# Substitutions in a nanobody designed against a DUF6176 family protein

Target, a DUF6176 family protein from Lactobacillaceae: MLELEGFPIFSNKIEKAKDWMAFLKTNQKAVNRTLINENMVSEQIFSLTINNTFYLCWYSQQTKPSQPVQQSTDPVDIKHVQFWNECVDNSKPTLKFKLENSFTPT

Starting nanobody (the binder), numbered sequentially along its chain: QVQLQESGGGLVQAGGSLRLSCAASGTLSDIKHLGWYRQAPGKQREWVAGILSSGTTIYADFVKGRFTISRDNAKNTVFLQMNSLKPEDTAVYYCNRLPTKGDSELLPWGKGTQVTVSS

Predicted complex (target, then binder):
């Protein structure tokens, strides 16, 4: 299952969003552990700016439907939720993508 | 669907305290994560505080230990205790779900409750 969605960042929180990305990179082992618990094969995060709005875009692949339970006590997850709520501008539409084709040479 | 209604705002002098309440029309325990938000005139709505289903609390940097979020499922209520209030805290305060990765949908916003902090 492939998902791609872009989330708009408050214009005054772009530096905080960069701190967020650095935090995830520094804590890669803990992040990878949480992905395994969520049945994730991979997750990539991209950034772009459109019409002066900065976006962080999650591209993810799951082996089966994601588990509904989040690891709310994991320090990495707690910090990730804090960054998300501080940075993501919920007043603007997300970038939504329709999967048109998927090809796997197997 | 759970509907949320805010109350407890008012006019207070700087350094004062207020306790905001958020009443739920459904079972509050069905909502995993809850948060408080605020919107000042001419500003975008911003996140203030969150409480996770585990009971863990998280706060925006500007709170700096002045606010405490809590929930009482028996009373179907979420609270925000605000201490050491500053004029910069003047805003309409709202409660809602706290979005997380893979669970980003919000409930319809309530009317909010006005907090005014005079200098």
């Amino acid at each position: 299952m492939l998902e791609l969605e872009g989330f708009p960042i408050f214009s005054n929180k772009i530096e905080k969003a960069k701190d967020w990305m650095a935090f995830l990179k520094t804590n890669q082992k803990a992040v990878n552990r949480t992905l395994i618990n969520e049945n994730m094969v991979s997750e990539q995060i991209f950034s772009l700016t459109i019409n002066n709005t900065f976006y962080l875009c999650w591209y993810s692949q799951q082996t089966k439907p994601s588990q509904p339970v989040q690891q709310s006590t994991d320090p990495v997850d707690i910090k990730h939720v804090q960054f998300w709520n501080e940075c993501v501008d919920n007043s603007k539409p997300t970038l939504k993508f329709k999967l048109e084709n998927s090809f796997t040479p197997t | 669907q759970v509907q949320l209604q805010e109350s407890g705002g008012g006019l207070v002098q700087a350094g004062g305290s207020l306790r905001l309440s958020c009443a739920a029309s459904g079972t509050l325990s069905d909502i995993k994560h809850l948060g408080w938000y605020r919107q000042a005139p001419g500003k975008q709505r911003e996140w203030v505080a969150g409480i996770l289903s585990s009971g863990t609390t998280i706060y925006a940097d500007f709170v700096k230990g002045r606010f405490t979020i809590s929930r009482d499922n028996a009373k179907n209520t979420v609270f925000l205790q605000m201490n050491s209030l500053k004029p910069e805290d003047t805003a309409v305060y709202y409660c809602n779900r706290l979005p997380t990765k893979g669970d980003s949908e919000l409930l319809p916003w309530g009317k909010g409750t006005q907090v005014t902090v005079s200098s």

None of these binders was made or assayed, and all structures and binding effects are computed predictions.

## Round 1

The binder received p.Leu98Ile in CDR3, and the predicted outcome was a large decline in binding. Leu98 had rested against Asn85 on a target helix. The variant could not be placed reliably, perhaps because branching nearer the backbone fitted poorly. The starting design remained the template.

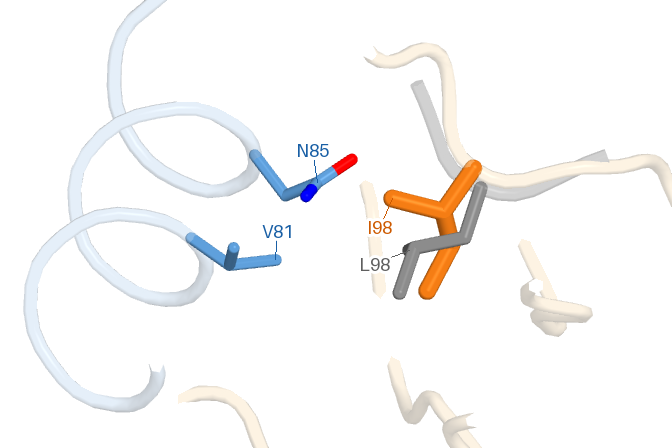
Close-up of p.Leu98Ile overlaid on the earlier pose, with the old side chain gray, the new one orange, and target residues Val81 and Asn85 blue. Only one of the repeated predictions is pictured each time, with dashes for its possible hydrogen bonds; the text follows the consensus of the predictions, so the two can differ.

## Round 2

The paired CDR2 substitutions p.Leu52Phe and p.Thr56Ile were annotated as affinity-enhancing in the prediction. Leu52 had touched target Ser72, whereas Phe52 lay against Ile78 and Val81. Ile56 kept threonine's contact with target Ile78 and added Thr73. Better burial of this nonpolar patch was a plausible cause, although neither substitution was isolated. Both entered the template.

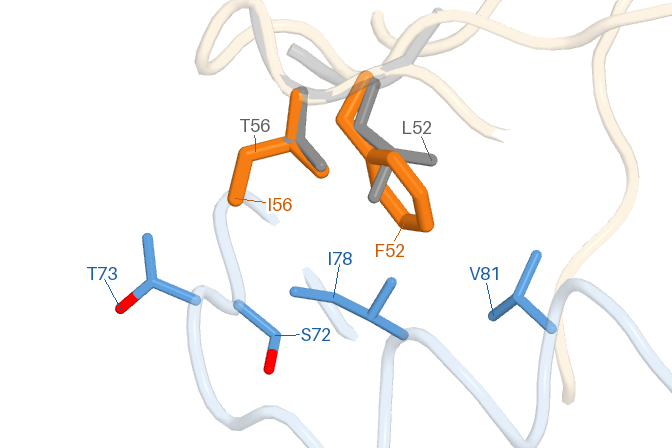
The p.Leu52Phe and p.Thr56Ile sites with target Ser72, Thr73, Ile78 and Val81.

## Round 3

The CDR3 mutant p.Thr100Lys was classified as a predicted gain in affinity. Both threonine and lysine leaned on target Val81, so the contacts did not explain the improvement. Lys100 was carried forward.

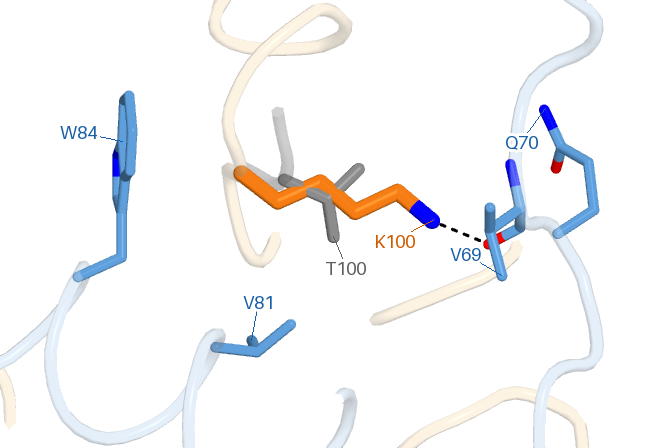
The p.Thr100Lys site with target Val69, Val81 and Trp84.

## Round 4

Together, p.Lys32Leu in CDR1 and p.Leu98Trp in CDR3 greatly reduced predicted affinity. Lys32 had lacked a persistent target partner, while Leu98 had nestled against target Val81 and Asn85. No dependable pose emerged. The bulky indole may have crowded the helix, but the CDR1 change could also have contributed. Neither was kept.

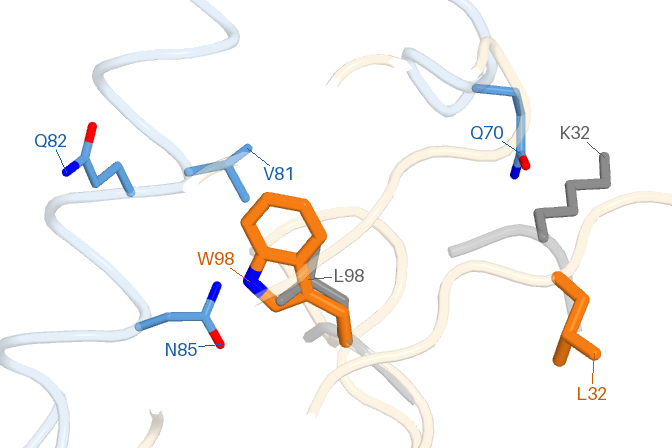
Overlay of p.Leu98Trp and p.Lys32Leu on the earlier pose, with target Gln70, Val81, Gln82 and Asn85.

## Round 5

Set against the template, the CDR2 variant p.Ile56Ser was far inferior in predicted binding. Isoleucine had covered target Thr73 and Ile78; serine only grazed them, and the pose shifted. A small polar side chain apparently could not replace that hydrophobic cover, and Ile56 stayed.

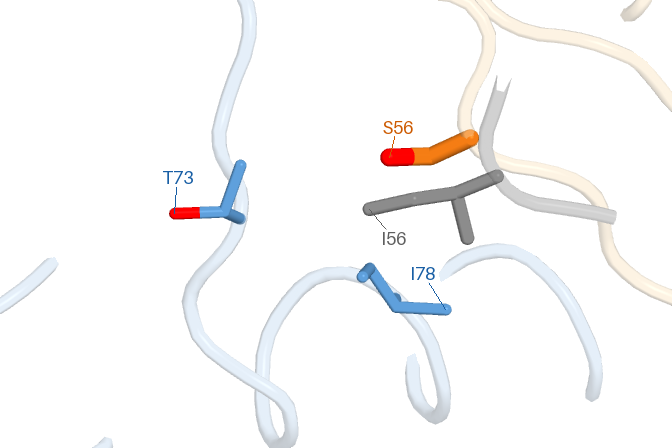
The p.Ile56Ser site with target Thr73 and Ile78.

## Round 6

The binder received p.Tyr59Phe in CDR2 and p.Lys101Arg in CDR3, and predicted binding declined. Position 59 kept its backbone hydrogen bond to target Gln82. Lys101 had lain against target Trp58 and Trp84; arginine retained Trp58 and formed salt bridges with Glu38 and Glu43, but lost Trp84. The ion pairs may not have repaid that loss, although the substitutions were not separated. Both were discarded.

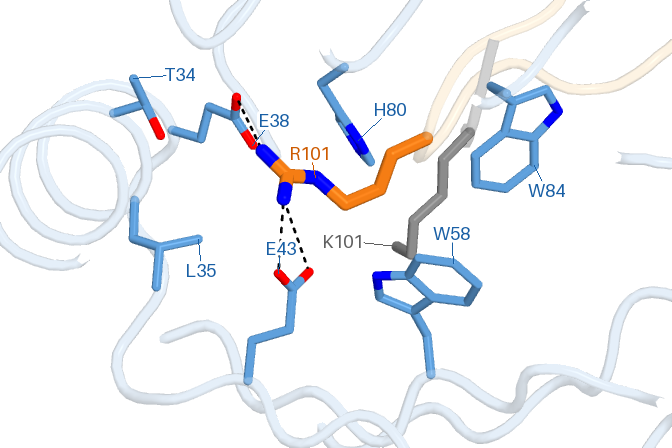
The p.Lys101Arg site with target Glu38, Glu43, Trp58 and Trp84.

## Round 7

The prediction for p.Ser53Ala in CDR2 was approximately affinity-neutral. Neither side chain engaged the target consistently, suggesting that the hydroxyl contributed little. The template retained serine.

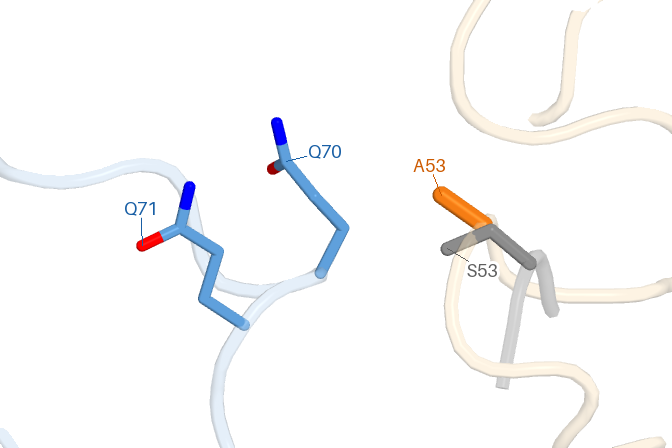
The p.Ser53Ala site with target Gln70 and Gln71.

## Round 8

The CDR3 mutant p.Lys101Ser was classified as strongly affinity-reducing in the model. Lysine's contacts with target Trp58 and Trp84 gave way to faint ones with Phe7 and Trp84. Serine was presumably too short to fill this aromatic site, and a new salt bridge from binder Lys100 to target Glu38 did not compensate. Lys101 was retained.

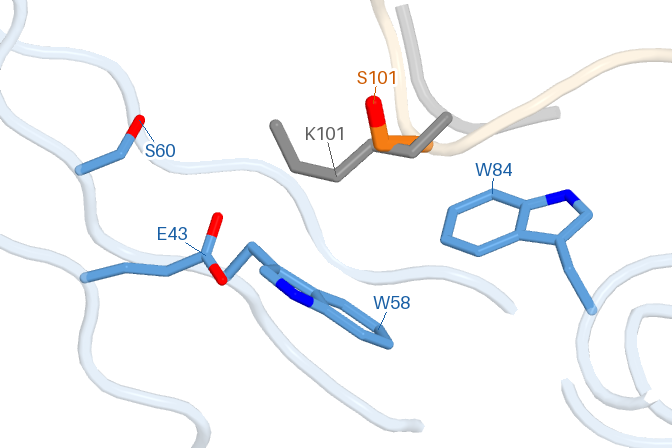
The p.Lys101Ser site with target Glu43, Trp58, Ser60 and Trp84.

## Round 9

The CDR2 substitution p.Ile58Met sharply reduced predicted affinity. Methionine met target Val81 and Gln82, as isoleucine had, but contacts changed elsewhere. Binder Phe52 and Ser54 reached target Gln71, and binder Lys101 reached Glu43. Meanwhile, binder Asp61 and Pro99 lost their backbone hydrogen bonds to target Glu86 and Asn85, respectively, and binder Leu98 left Val81. The longer side chain may have unseated the binder from the helix, and it was not adopted.

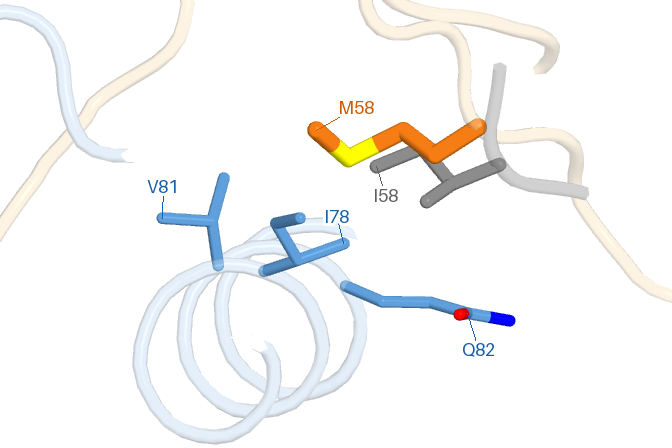
The p.Ile58Met site with target Ile78, Val81 and Gln82.

## Round 10

The CDR2 variant p.Ser53Met was essentially indistinguishable from the template in predicted binding. Like serine, methionine found no lasting target partner, consistent with a position tolerant of different sizes. The template was unchanged.

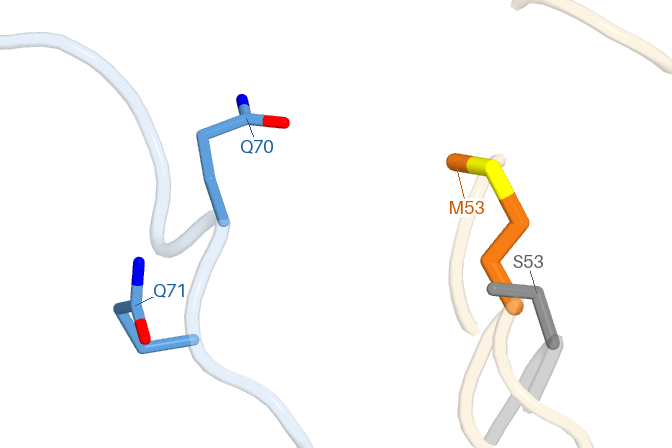
The p.Ser53Met site with target Gln70 and Gln71.

## Round 11

The change p.Lys101Tyr was made in CDR3, and predicted binding fell steeply. Lysine had fitted against target Trp58 and Trp84, whereas the tyrosine variant had no trustworthy placement. A rigid, uncharged ring may have been a poor substitute for a flexible cationic chain, so lysine stayed.

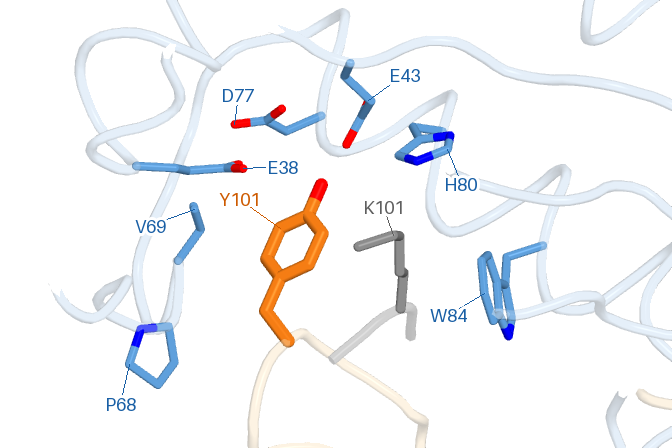
Overlay of p.Lys101Tyr on the earlier pose, with target Glu38, Glu43, His80 and Trp84.

## Round 12

The combination of p.Lys32Gln in CDR1 and p.Ile56Leu in CDR2 was annotated as strongly affinity-reducing in the prediction. Lys32 had made no regular target contact, and Ile56 had covered target Thr73 and Ile78. The variant's pose was too uncertain to interpret. Isoleucine's shape or an indirect role of Lys32 might have mattered, and both residues were retained.

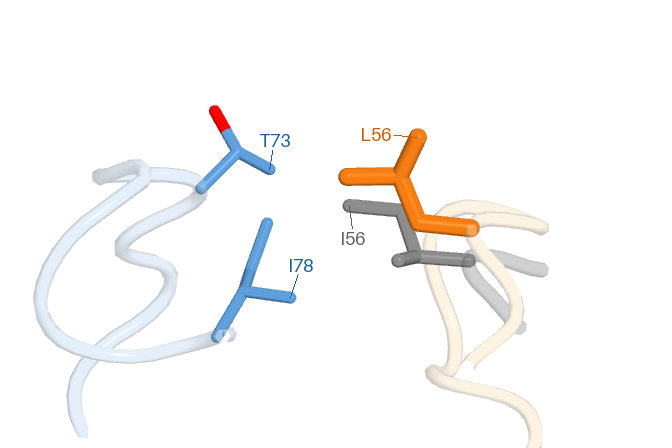
The p.Ile56Leu site with target Thr73 and Ile78.

## Round 13

The double mutant carrying p.Tyr59Ser in CDR2 and p.Pro99Gly in CDR3 was classified as affinity-enhancing in the model. Backbone hydrogen bonds persisted from position 59 to target Gln82 and from position 99 to target Asn85, although proline's packing against Asn85 disappeared. Smaller residues might have eased the backbone's fit, but the contacts did not establish a cause or single out either substitution. This variant became the template.

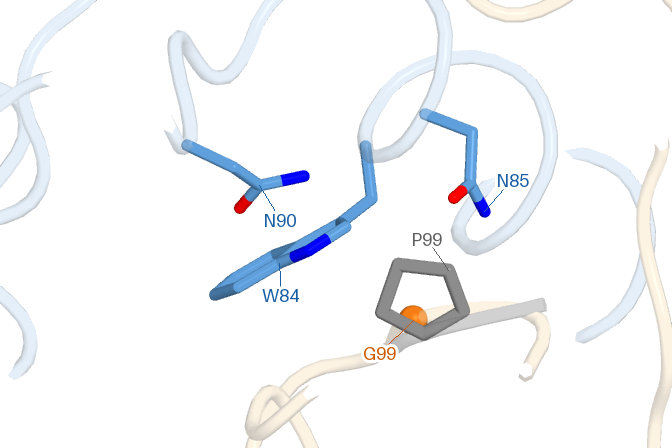
The p.Pro99Gly site with target Trp84, Asn85 and Asn90.

## Round 14

The CDR1 substitution p.His33Asp reduced predicted affinity. Histidine had just brushed target Gln71. The variant adopted a different pose, with aspartate near the likewise negative target Glu3. Repulsion may have contributed, although the altered pose made the cause uncertain. His33 was kept.

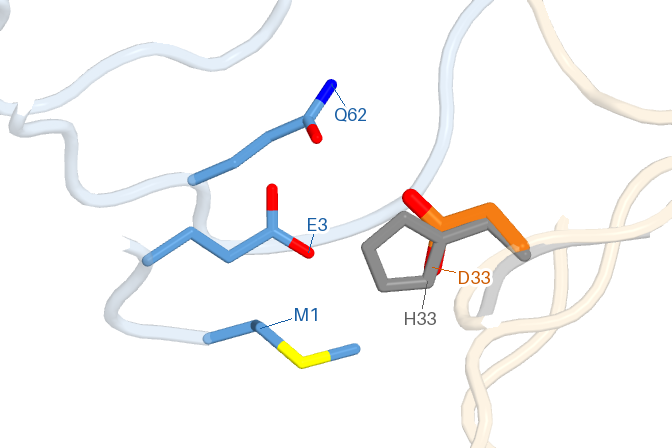
The p.His33Asp site, with the old binder overlaid on the new pose, beside target Met1, Glu3 and Gln62.

## Round 15

The CDR3 variant p.Lys101Tyr, now compared with the updated template, was far inferior in predicted binding. Tyrosine preserved lysine's contacts with target Phe7, Trp58 and Trp84 and added a hydrogen bond to Ser60, but the pose shifted. Aromatic contact alone thus seemed insufficient; lysine's flexibility, or its charge near the target's glutamates, may also have mattered. The substitution was dropped.

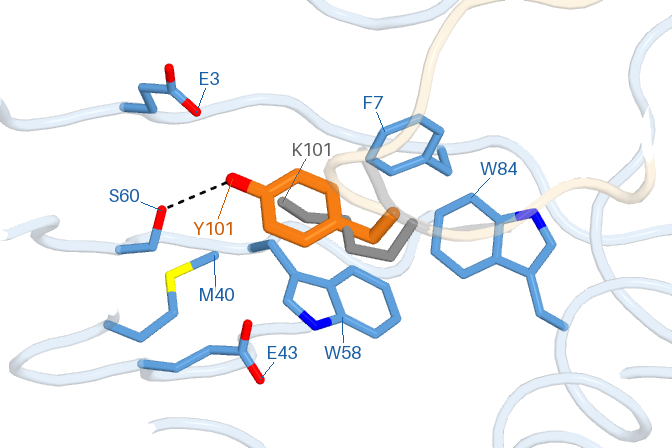
The p.Lys101Tyr site with target Phe7, Glu43, Trp58, Ser60 and Trp84.

## Round 16

The binder received p.Ser54Leu in CDR2 and p.Leu106Ala in CDR3, and the predicted outcome was a large decline. Ser54 had skimmed target Gln71, and Leu106 had rested on target Asn90. No reliable pose was obtained. Added bulk at 54, lost packing at 106, or both could have been responsible, and neither change was kept.

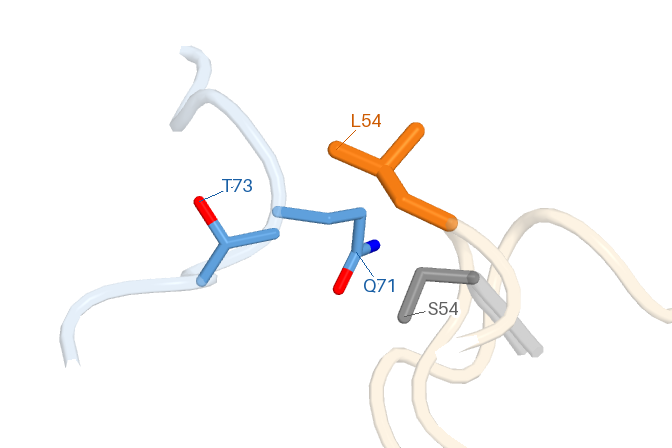
The p.Ser54Leu site with target Gln71 and Thr73.

## Round 17

The CDR3 reversion p.Lys100Thr was annotated as roughly affinity-neutral in the prediction. Threonine maintained the contact with target Val81, and binder Lys101 gained a salt bridge to target Glu43. The advantage of lysine in round 3 therefore appeared to depend on context. The template kept Lys100.

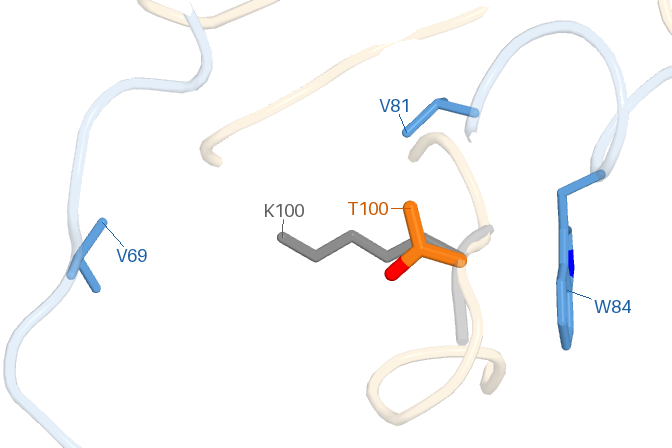
The p.Lys100Thr site with target Val69, Val81 and Trp84.

## Final design and target preferences

The best design was the round 13 variant, carrying p.Leu52Phe, p.Thr56Ile, p.Tyr59Ser, p.Pro99Gly and p.Thr100Lys. Its predicted binding far exceeded that of the starting nanobody, although its interface was modelled with only moderate confidence.

Final sequence: QVQLQESGGGLVQAGGSLRLSCAASGTLSDIKHLGWYRQAPGKQREWVAGIFSSGITISADFVKGRFTISRDNAKNTVFLQMNSLKPEDTAVYYCNRLGKKGDSELLPWGKGTQVTVSS

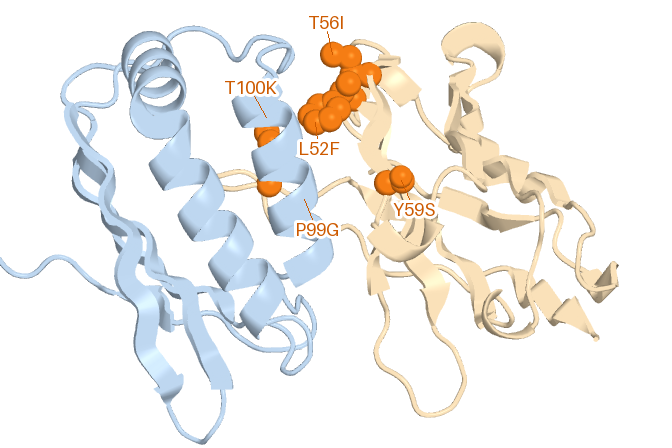
The whole final complex, with the target pale blue, the binder pale orange, and side chains differing from the start as orange spheres.

The predictions favored hydrophobic cover of the target's helical Ile78 and Val81, supplied by binder Phe52, Ile56, Ile58 and Leu98. Shape seemed important, since even Met58 and Ile98 fared much worse. Binder positions 59 and 99 bonded to target Gln82 and Asn85 through backbone atoms, and serine and glycine were favored there as a pair. Among the residues tried at binder position 101, long, flexible, cationic lysine best suited target Phe7, Trp58 and Trp84.

Unaltered binder residues completed the interface. In the framework, Trp47 lay against target Gln82, Asn85 and Glu86, Asp61 formed a salt bridge with target Lys16, and Gln44 met target Phe10 and Asp89. CDR3 Leu106 rested on target Asn90. Binder position 100 accepted lysine or threonine in the final background, and position 53 had tolerated alanine and methionine, although Ser53 hydrogen-bonded to target Gln71 in the final model.

The predictions disfavored serine at binder position 56, serine or tyrosine at 101, and aspartate at 33. They also cautioned against trading the fit along the target helix for extra contacts elsewhere.